# A minibinder against the histidine-rich face of a hemerythrin-like protein

A histidine lay at the heart of the site, on a helix crowded with other histidines and next to a patch of leucine and alanine, with arginines at either edge. This surface belonged to a bacterial hemerythrin-like domain-containing protein, the target of a 66-residue minibinder. Every structure and binding outcome described here was computed, and none was measured.

Target sequence: MRHPSLILLSHDHHHGLALALRCRKQALGRIKPMGVQGLEERAKEVREFFANNLERHFQAEEEILFPLIRSYAAESHPVIEDLLKEHQRIRREMARLEEKASLAKILFDLGDLLERHIRREERELFPLFEKYAAPAEAEKIKEEVEKILAGRNPKSKI

Starting binder sequence: MTREEIKELLKKYYEENPEILSKASGNYKVSFKDPNGDTVDLDFFYDKEMKLFLLYIEGDIDIFEL

Predicted complex (target, then binder):
């Protein structure tokens, strides 16, 4: 089981991995509906996931979780630097989802980026939190992360 | 629990609760009693469109088809 302080973030990661796979399948013509309709429906789903889940998810990581892990472990610094760059790239890609002519490539590349990003957080970063966080500090972080995530649009509650 | 034991619990849950295939995509939590009477909790994501289960196992998020 993932650490309780990380479980709501990991729920977003589950959802994001499923969506990333659907994006890649859509781009390859392997999931219905096919063609332009399917690409546009998937792009809408990605924009909704970003607005409803990832915006606050990135905020909680950037404001609470990443600074804490950085303070614990010097080996986290290069990983966090890369992850922050990926957050910015994902933010920029949201605007590109309106580019009809390149949408299949955009969805494929974004699905690939999102999966790689999520797996790196789960495999390389979250274990450092689990290794170093004292119980009282972990409980405080859990509360702070949940407060940021609770500011989400109620429609996105999953 | 091993990866294989977790997969067997999900398979059993599906067999006893076939309505899960009709559920919306999202996060779900289920509890089982193992043969020793201990509670085992599974916290997973179900993707209805692809009929996939995603959950944290042994340091990673695993993706299953049943």
């Amino acid at each position: 089981m993932r650490h309780p302080s990380l479980i709501l973030l990991s729920h977003d990661h589950h959802h994001g991995l499923a969506l990333a796979l659907r994006c890649r399948k859509q781009a390859l013509g392997r999931i219905k509906p096919m063609g332009v309709q399917g690409l546009e429906e998937r792009a809408k789903e990605v924009r909704e996931f970003f607005a409803n889940n990832l915006e606050r998810h990135f905020q909680a990581e950037e404001e609470i979780l990443f600074p804490l892990i950085r303070s614990y472990a010097a080996e986290s610094h290069p990983v966090i630097e890369d992850l922050l760059k990926e957050h910015q790239r994902i933010r920029r890609e949201m605007a590109r989802l309106e580019e009809k002519a390149s949408l299949a490539k955009i969805l494929f590349d974004l699905g690939d980026l999102l999966e790689r990003h999520i797996r790196r957080e789960e495999r390389e970063l979250f274990p450092l939190f689990e290794k170093y966080a004292a119980p009282a500090e972990a409980e405080k972080i859990k509360e702070e992360v949940e407060k940021i995530l609770a500011g989400r649009n109620p429609k996105s509650k999953i | 629990m091993t990866r294989e034991e977790i997969k067997e619990l999900l398979k059993k849950y599906y067999e006893e609760n076939p309505e899960i295939l009709s559920k919306a995509s999202g996060n779900y939590k289920v509890s089982f009693k193992d043969p020793n009477g201990d509670t085992v909790d599974l916290d997973f994501f179900y993707d209805k469109e692809m009929k996939l289960f995603l959950l944290y196992i042994e340091g990673d998020i695993d993706i299953f088809e049943l």

The central histidine was target H14. Binder F45, L54 and I61 gathered around it from the second, third and fourth strands, while binder N27 and D43 met the nearby target H11. On one flank, binder D47, E49 and M50 approached target R22. On the other, binder D60 faced target R119 and R123. Each variant was made from the best design so far, called the parent, and was compared with it.

## The arginine flanks and the nonpolar patch

The swap D60→K, in the binder's fourth strand, gave a large predicted loss. The aspartate had formed salt bridges with target R119 and R123, and with lysine the binder could no longer be placed reliably. Setting a positive charge against these arginines probably turned attraction into repulsion.

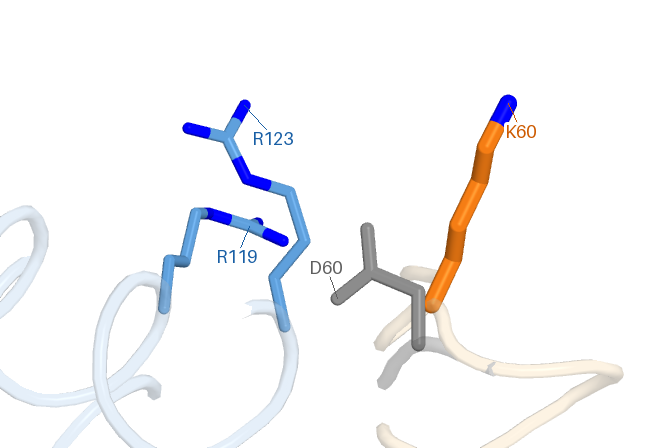
Binder D60→K beside target R119 and R123, with the old side chain in gray, the new one in orange and target residues in blue. Here and below, any dashes link polar atoms that lie close in one sampled model; the text goes by what most predictions agree on, which may be fewer bonds.

A variant combining D60→M and I61→Y scored far below the parent. Binder I61 had nestled among target H13, H14, L17 and E122, with its backbone hydrogen-bonded to target R119. No dependable complex emerged after the swaps. Methionine could not replace the salt bridges, and tyrosine may have been too bulky, but their effects could not be separated.

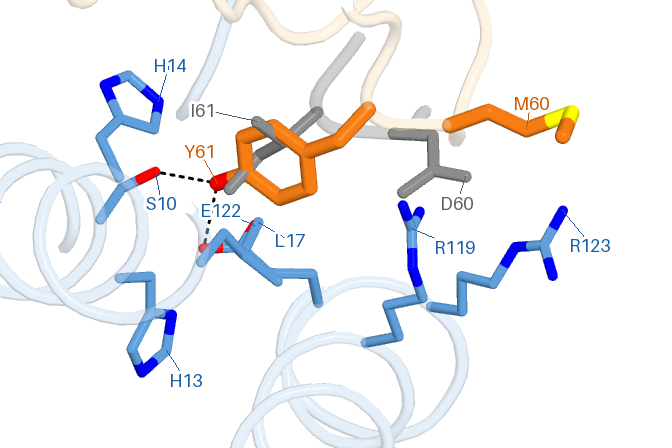
Binder D60→M and I61→Y among target H13, H14, L17, R119, E122 and R123.

With L54→I and D60→N, predicted affinity decreased sharply and the binding mode became uncertain. Binder L54 had rested on target H14, L17 and A18, where isoleucine would have offered similar chemistry in a different shape. Asparagine kept roughly the shape of aspartate without its charge. Loss of that charge was common to every variant so far, making it a plausible shared cause.

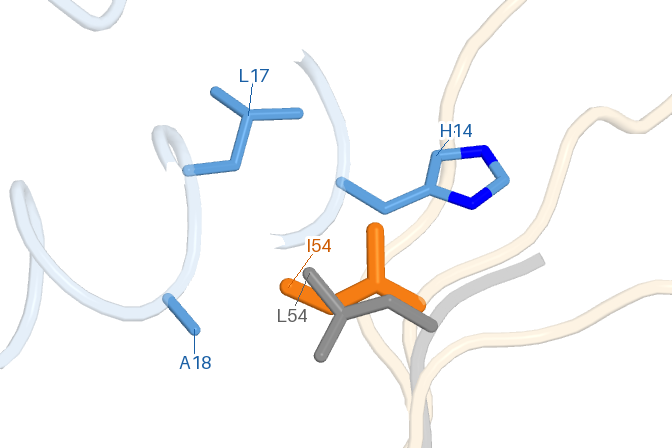
Binder L54→I against target H14, L17 and A18.

Pairing D43→L in the second strand with E49→A in the following loop produced a large predicted loss. Binder position 43 gave up its hydrogen bond and packing with target H11 and touched target M1 instead. Binder E49 had formed salt bridges with target R22 and R42 and leaned on target I31, whereas alanine only grazed R22. Binder M50 picked up contact with I31, apparently too little to offset the missing polar interactions.

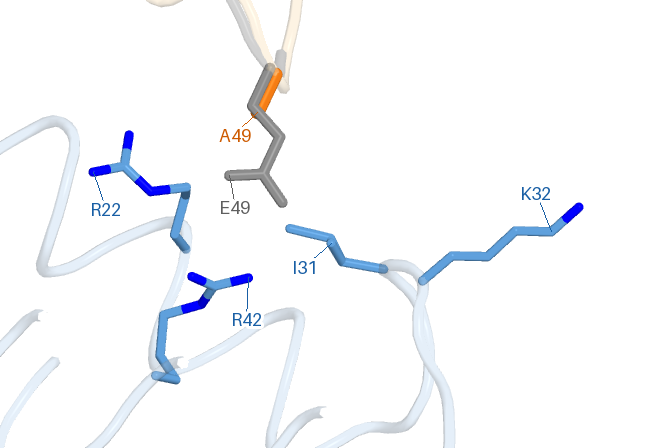
Binder E49→A near target R22, I31, K32 and R42.

The single swap L54→D scored far below the parent. The leucine had covered target H14, L17 and A18, and its replacement left no trustworthy docking arrangement. Burying a carboxylate against this largely nonpolar patch would have meant shedding water with little in return, a likely reason for the result. The starting design remained the parent.

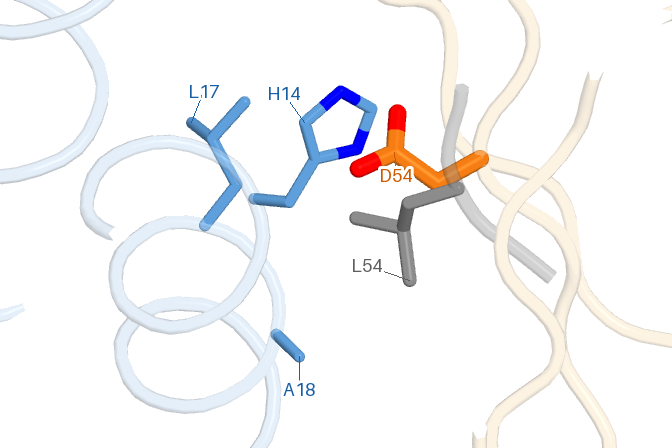
Binder L54→D facing target H14, L17 and A18.

## Around target H11 and the binder's loop

N27→H, in the first strand, brought a predicted gain, and this variant became the parent. Asparagine had simply rested against target H11. Histidine kept that contact, hydrogen-bonded to the H11 backbone and reached target H14, while the backbone of binder Y56 also gained a hydrogen bond to H14. The larger polar ring appeared better able to span the target's histidines.

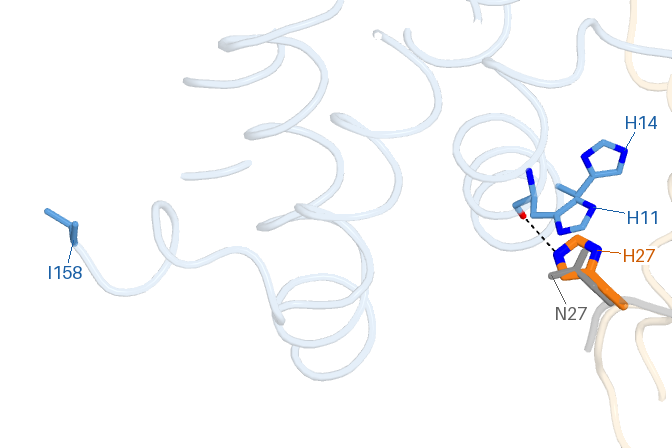
Binder N27→H with target H11, H14 and I158.

When the reversion H27→N was combined with M50→L in the loop, predicted affinity decreased. Binder position 27 again only touched target H11. The leucine retained the methionine's contacts with target L21, R22 and K25 but did not reach A18. Target H14 also lost its packing with binder L54 and its bond to the backbone of binder Y56. Undoing the earlier gain was a reasonable explanation, although the leucine's share was unknown.

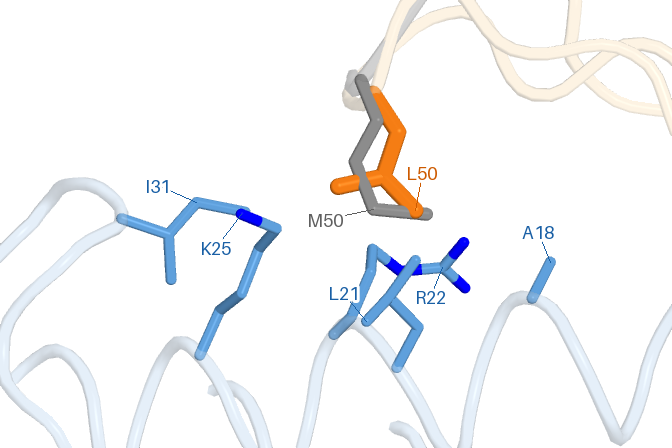
Binder M50→L beside target A18, L21, R22, K25 and I31.

H27→Q with the same M50→L swap scored about level with the parent and was not carried forward. Glutamine, like asparagine, only lay against target H11, but this time binder L54 and Y56 kept their interactions with target H14. Because this variant differed from the preceding one only at position 27, glutamine appeared preferable to asparagine there, perhaps owing to its greater length.

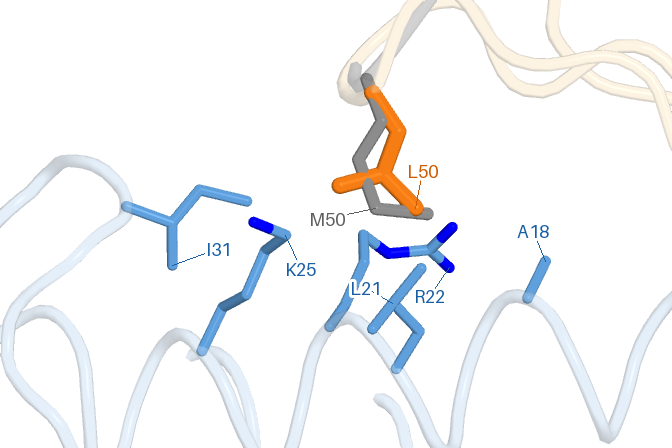
Binder M50→L with target A18, L21, R22, K25 and I31 around it.

D41→P, in the second strand, left predicted affinity essentially unchanged, and the parent was retained. Neither residue made lasting contact with the target, although nearby binder D43 lost its packing against target H11. Proline often disturbs a strand because it lacks a backbone amide hydrogen, but this position seemed to tolerate it.

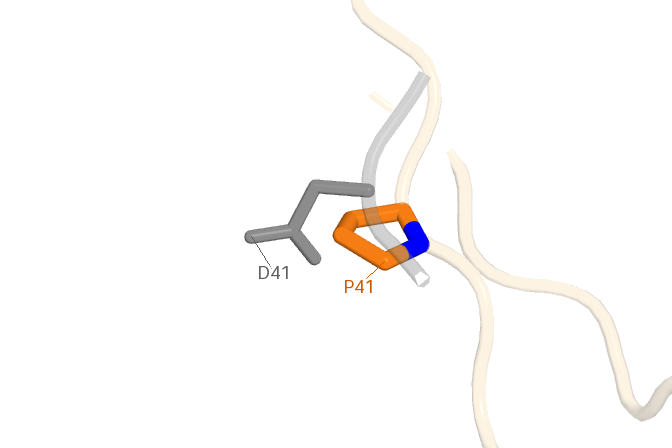
Binder D41→P, with no target residue close enough to be drawn.

## The strands over target H14 and their surroundings

Together, R3→E in the binder's first helix and Y56→S in its third strand gave a predicted loss. Position 3 had no persistent target contact before or after. Binder Y56 had lain against target M1 and R2, with its backbone bonded to target H14. Serine gave up the packing but still made a hydrogen bond to H14. This variant alone could not show which swap was responsible.

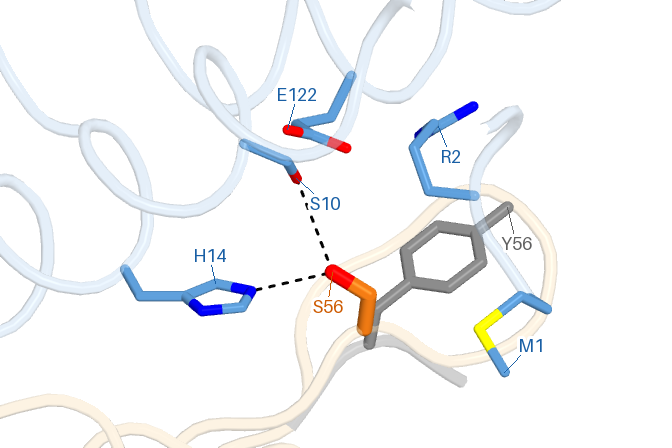
Binder Y56→S near target M1, R2, S10, H14 and E122.

The variant carrying F45→W and L54→V scored below the parent. Binder F45 had spanned target H14, H15 and A18, whereas tryptophan touched only the histidines. Valine kept the leucine's partners. Farther away, binder H27 lost its bond to the target H11 backbone, binder E49 stopped packing against target R22, and binder M50 met target I31. Resizing these central side chains may have shifted how the whole sheet sat.

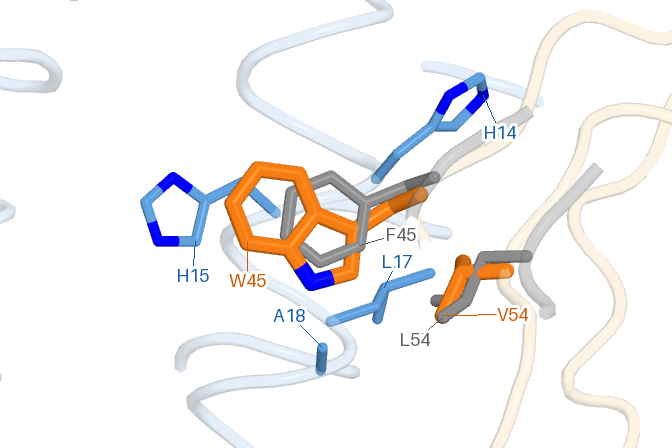
Binder F45→W and L54→V over target H14, H15, L17 and A18.

With F45→N and I61→N, predicted affinity decreased steeply, and the complex could not be modelled with confidence. Between them, the original side chains had covered target H13, H14, H15, L17, A18 and E122. Small polar amides probably could not replace that hydrophobic cover, though the cost of each swap was not isolated.

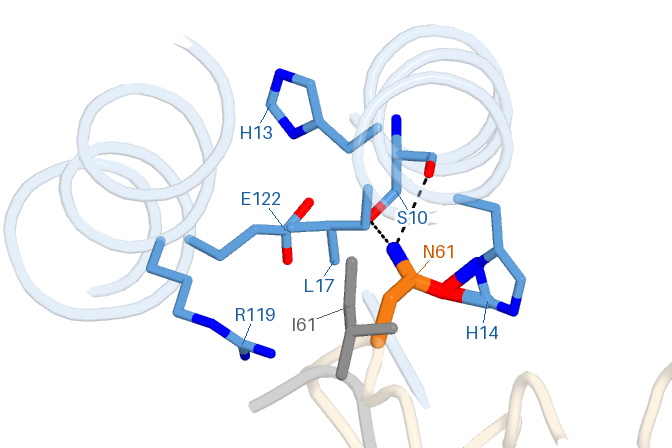
Binder I61→N among target H13, H14, L17, R119 and E122.

Y56→S on its own made no appreciable difference to predicted affinity and was not kept. Serine again left target M1 and R2 and hydrogen-bonded to target H14, and binder H27 gained a bond to H14 as well. The aromatic ring therefore seemed dispensable. By comparison, R3→E was implicated in the earlier loss, at least alongside serine, although no direct contact of position 3 explained it.

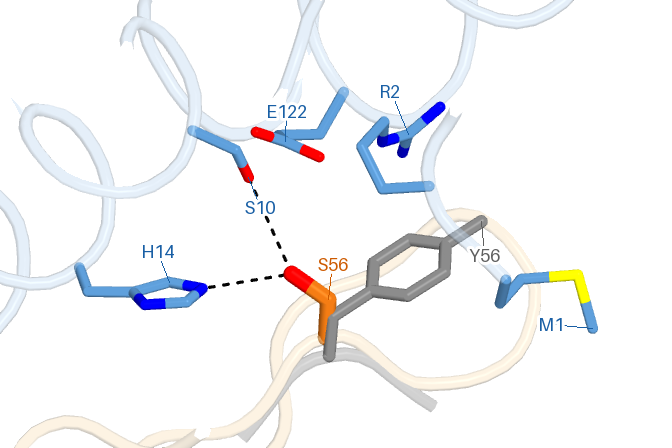
Binder Y56→S beside target M1, R2, S10, H14 and E122.

The loop swap E49→R led to a large predicted loss. Glutamate had paired with target R22 and R42 while sitting close to the like charge of target E45. Arginine reversed this pattern, bridging to E45 but bringing positive charge near both arginines. Contact with target I31 disappeared, and binder M50 came away from target K25. The arginines appeared to matter more than the glutamate in setting this flank's charge preference.

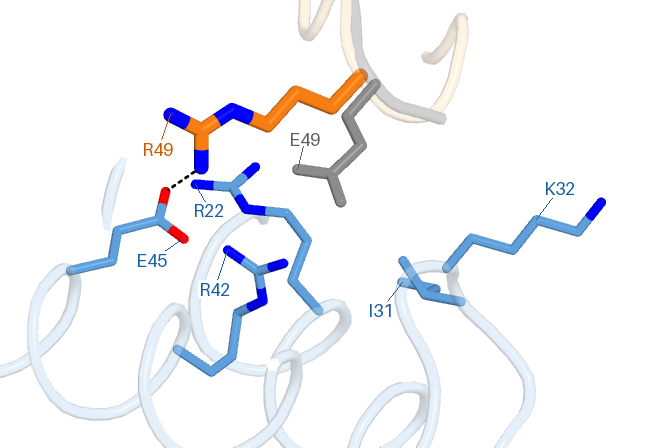
Binder E49→R near target R22, I31, K32, R42 and E45.

L55→V and Y56→N, adjacent in the third strand, scored on a par with the parent, which stayed in place. Binder position 55 only brushed target H14 with either side chain. The asparagine touched target R2 and hydrogen-bonded to target S10, H14 and E122. Binder H27 also bonded to H14, while binder D43 lost its packing against target H11. The new hydrogen bonds may merely have replaced bonds to water.

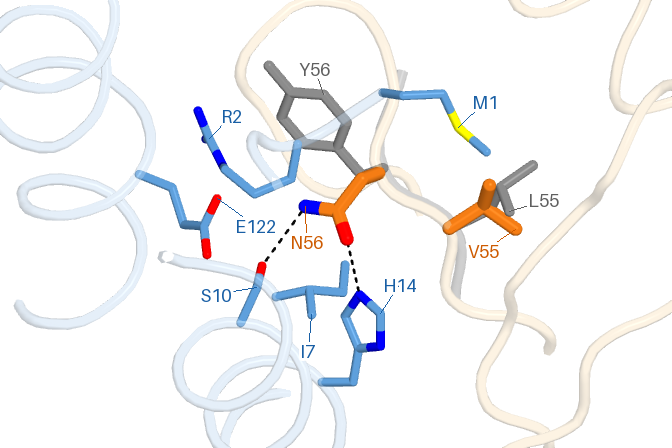
Binder L55→V and Y56→N with target M1, R2, I7, S10, H14 and E122.

For Y56→D, the outcome was a predicted loss. Aspartate left target M1 and R2 and hydrogen-bonded to target S10 and H14, with the same changes at binder H27 and D43 as in the preceding variant. However, it placed a negative charge near target E122, to which asparagine had bonded. That repulsion could explain why it fared worse than the neutral polar replacements.

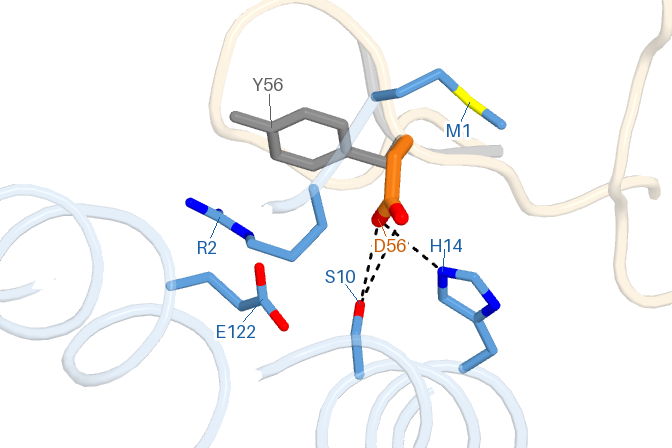
Binder Y56→D near target M1, R2, S10, H14 and E122.

Combining F45→Y with Y56→K put the variant far below the parent. The new tyrosine retained contact with target H14, H15 and A18, while the lysine lost target M1 and lay against the like-charged target R2. Packing also lapsed between binder L54 and target H14, binder D60 and target R123, and binder I61 and target H13. Charge repulsion, the added hydroxyl or both may have loosened the interface.

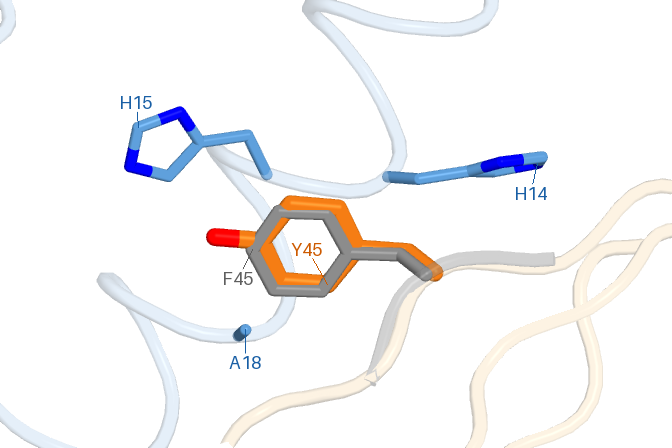
Binder F45→Y over target H14, H15 and A18.

## The loop and the periphery

D38→E, in the second strand, was neutral for predicted affinity and was not adopted. Neither side chain engaged the target consistently. The swap preserved the charge and added only a methylene group, which presumably left the interface undisturbed.

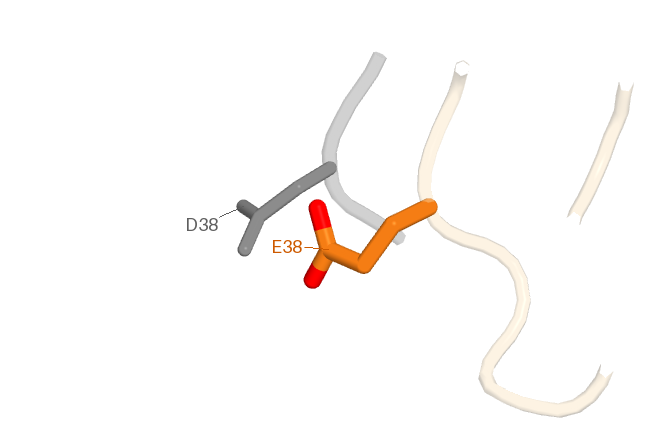
Binder D38→E, with no target residue near enough to appear.

With M50→L and I57→K, predicted affinity increased, and both swaps were carried forward. As before, the leucine lay against target L21, R22 and K25 without reaching A18. Binder position 57, in the third strand, made no lasting target contact as either residue, and the backbone of binder Y56 lost its bond to target H14. These contacts did not explain the gain. Lysine may have suited an exposed position better than isoleucine, but neither swap was tested alone.

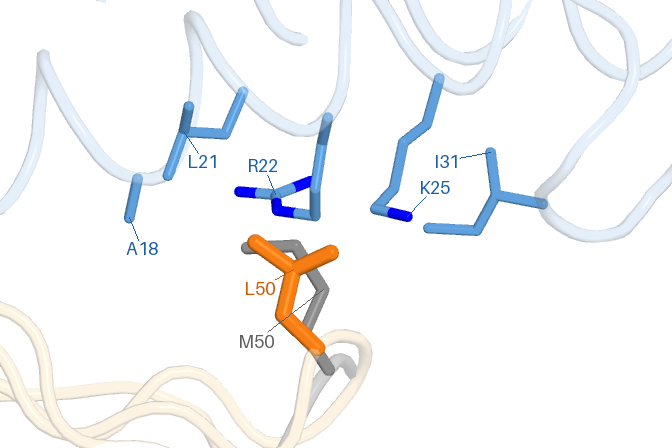
Binder M50→L against target A18, L21, R22, K25 and I31.

## The interface as a whole

The best design carried N27→H, M50→L and I57→K. It scored far above the starting binder, and its interface was predicted with confidence.

Final binder sequence: MTREEIKELLKKYYEENPEILSKASGHYKVSFKDPNGDTVDLDFFYDKELKLFLLYKEGDIDIFEL

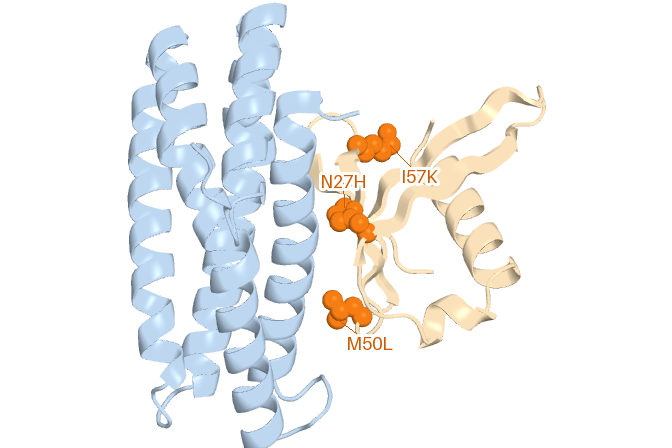
The final complex, with the target in pale blue, the binder in pale orange and the side chains from N27→H, M50→L and I57→K as orange spheres.

The predictions favored a hydrophobic center held between acidic flanks. Binder F45, L54 and I61 covered the target helix from H13 to A18, and leucine or methionine at binder position 50 extended that cover to target L21 and K25. On the flanks, the preferred arrangement set binder D60 against target R119 and R123, binder D47 against target R22, and binder E49 against both R22 and R42.

Near target H11, the predictions favored histidine at binder position 27, with glutamine a possible substitute, alongside the hydrogen-bonding binder D43. Binder position 56, between target R2 and E122, accepted uncharged side chains capable of hydrogen bonding, namely tyrosine, serine and asparagine.

The clearest things to avoid were positive charge at binder position 49 or 60 and negative charge at position 54 or 56. On the less direct evidence of paired swaps, the predictions also disfavored neutralizing the interface acids, placing lysine at position 56, and resizing the central hydrophobic side chains or making them polar.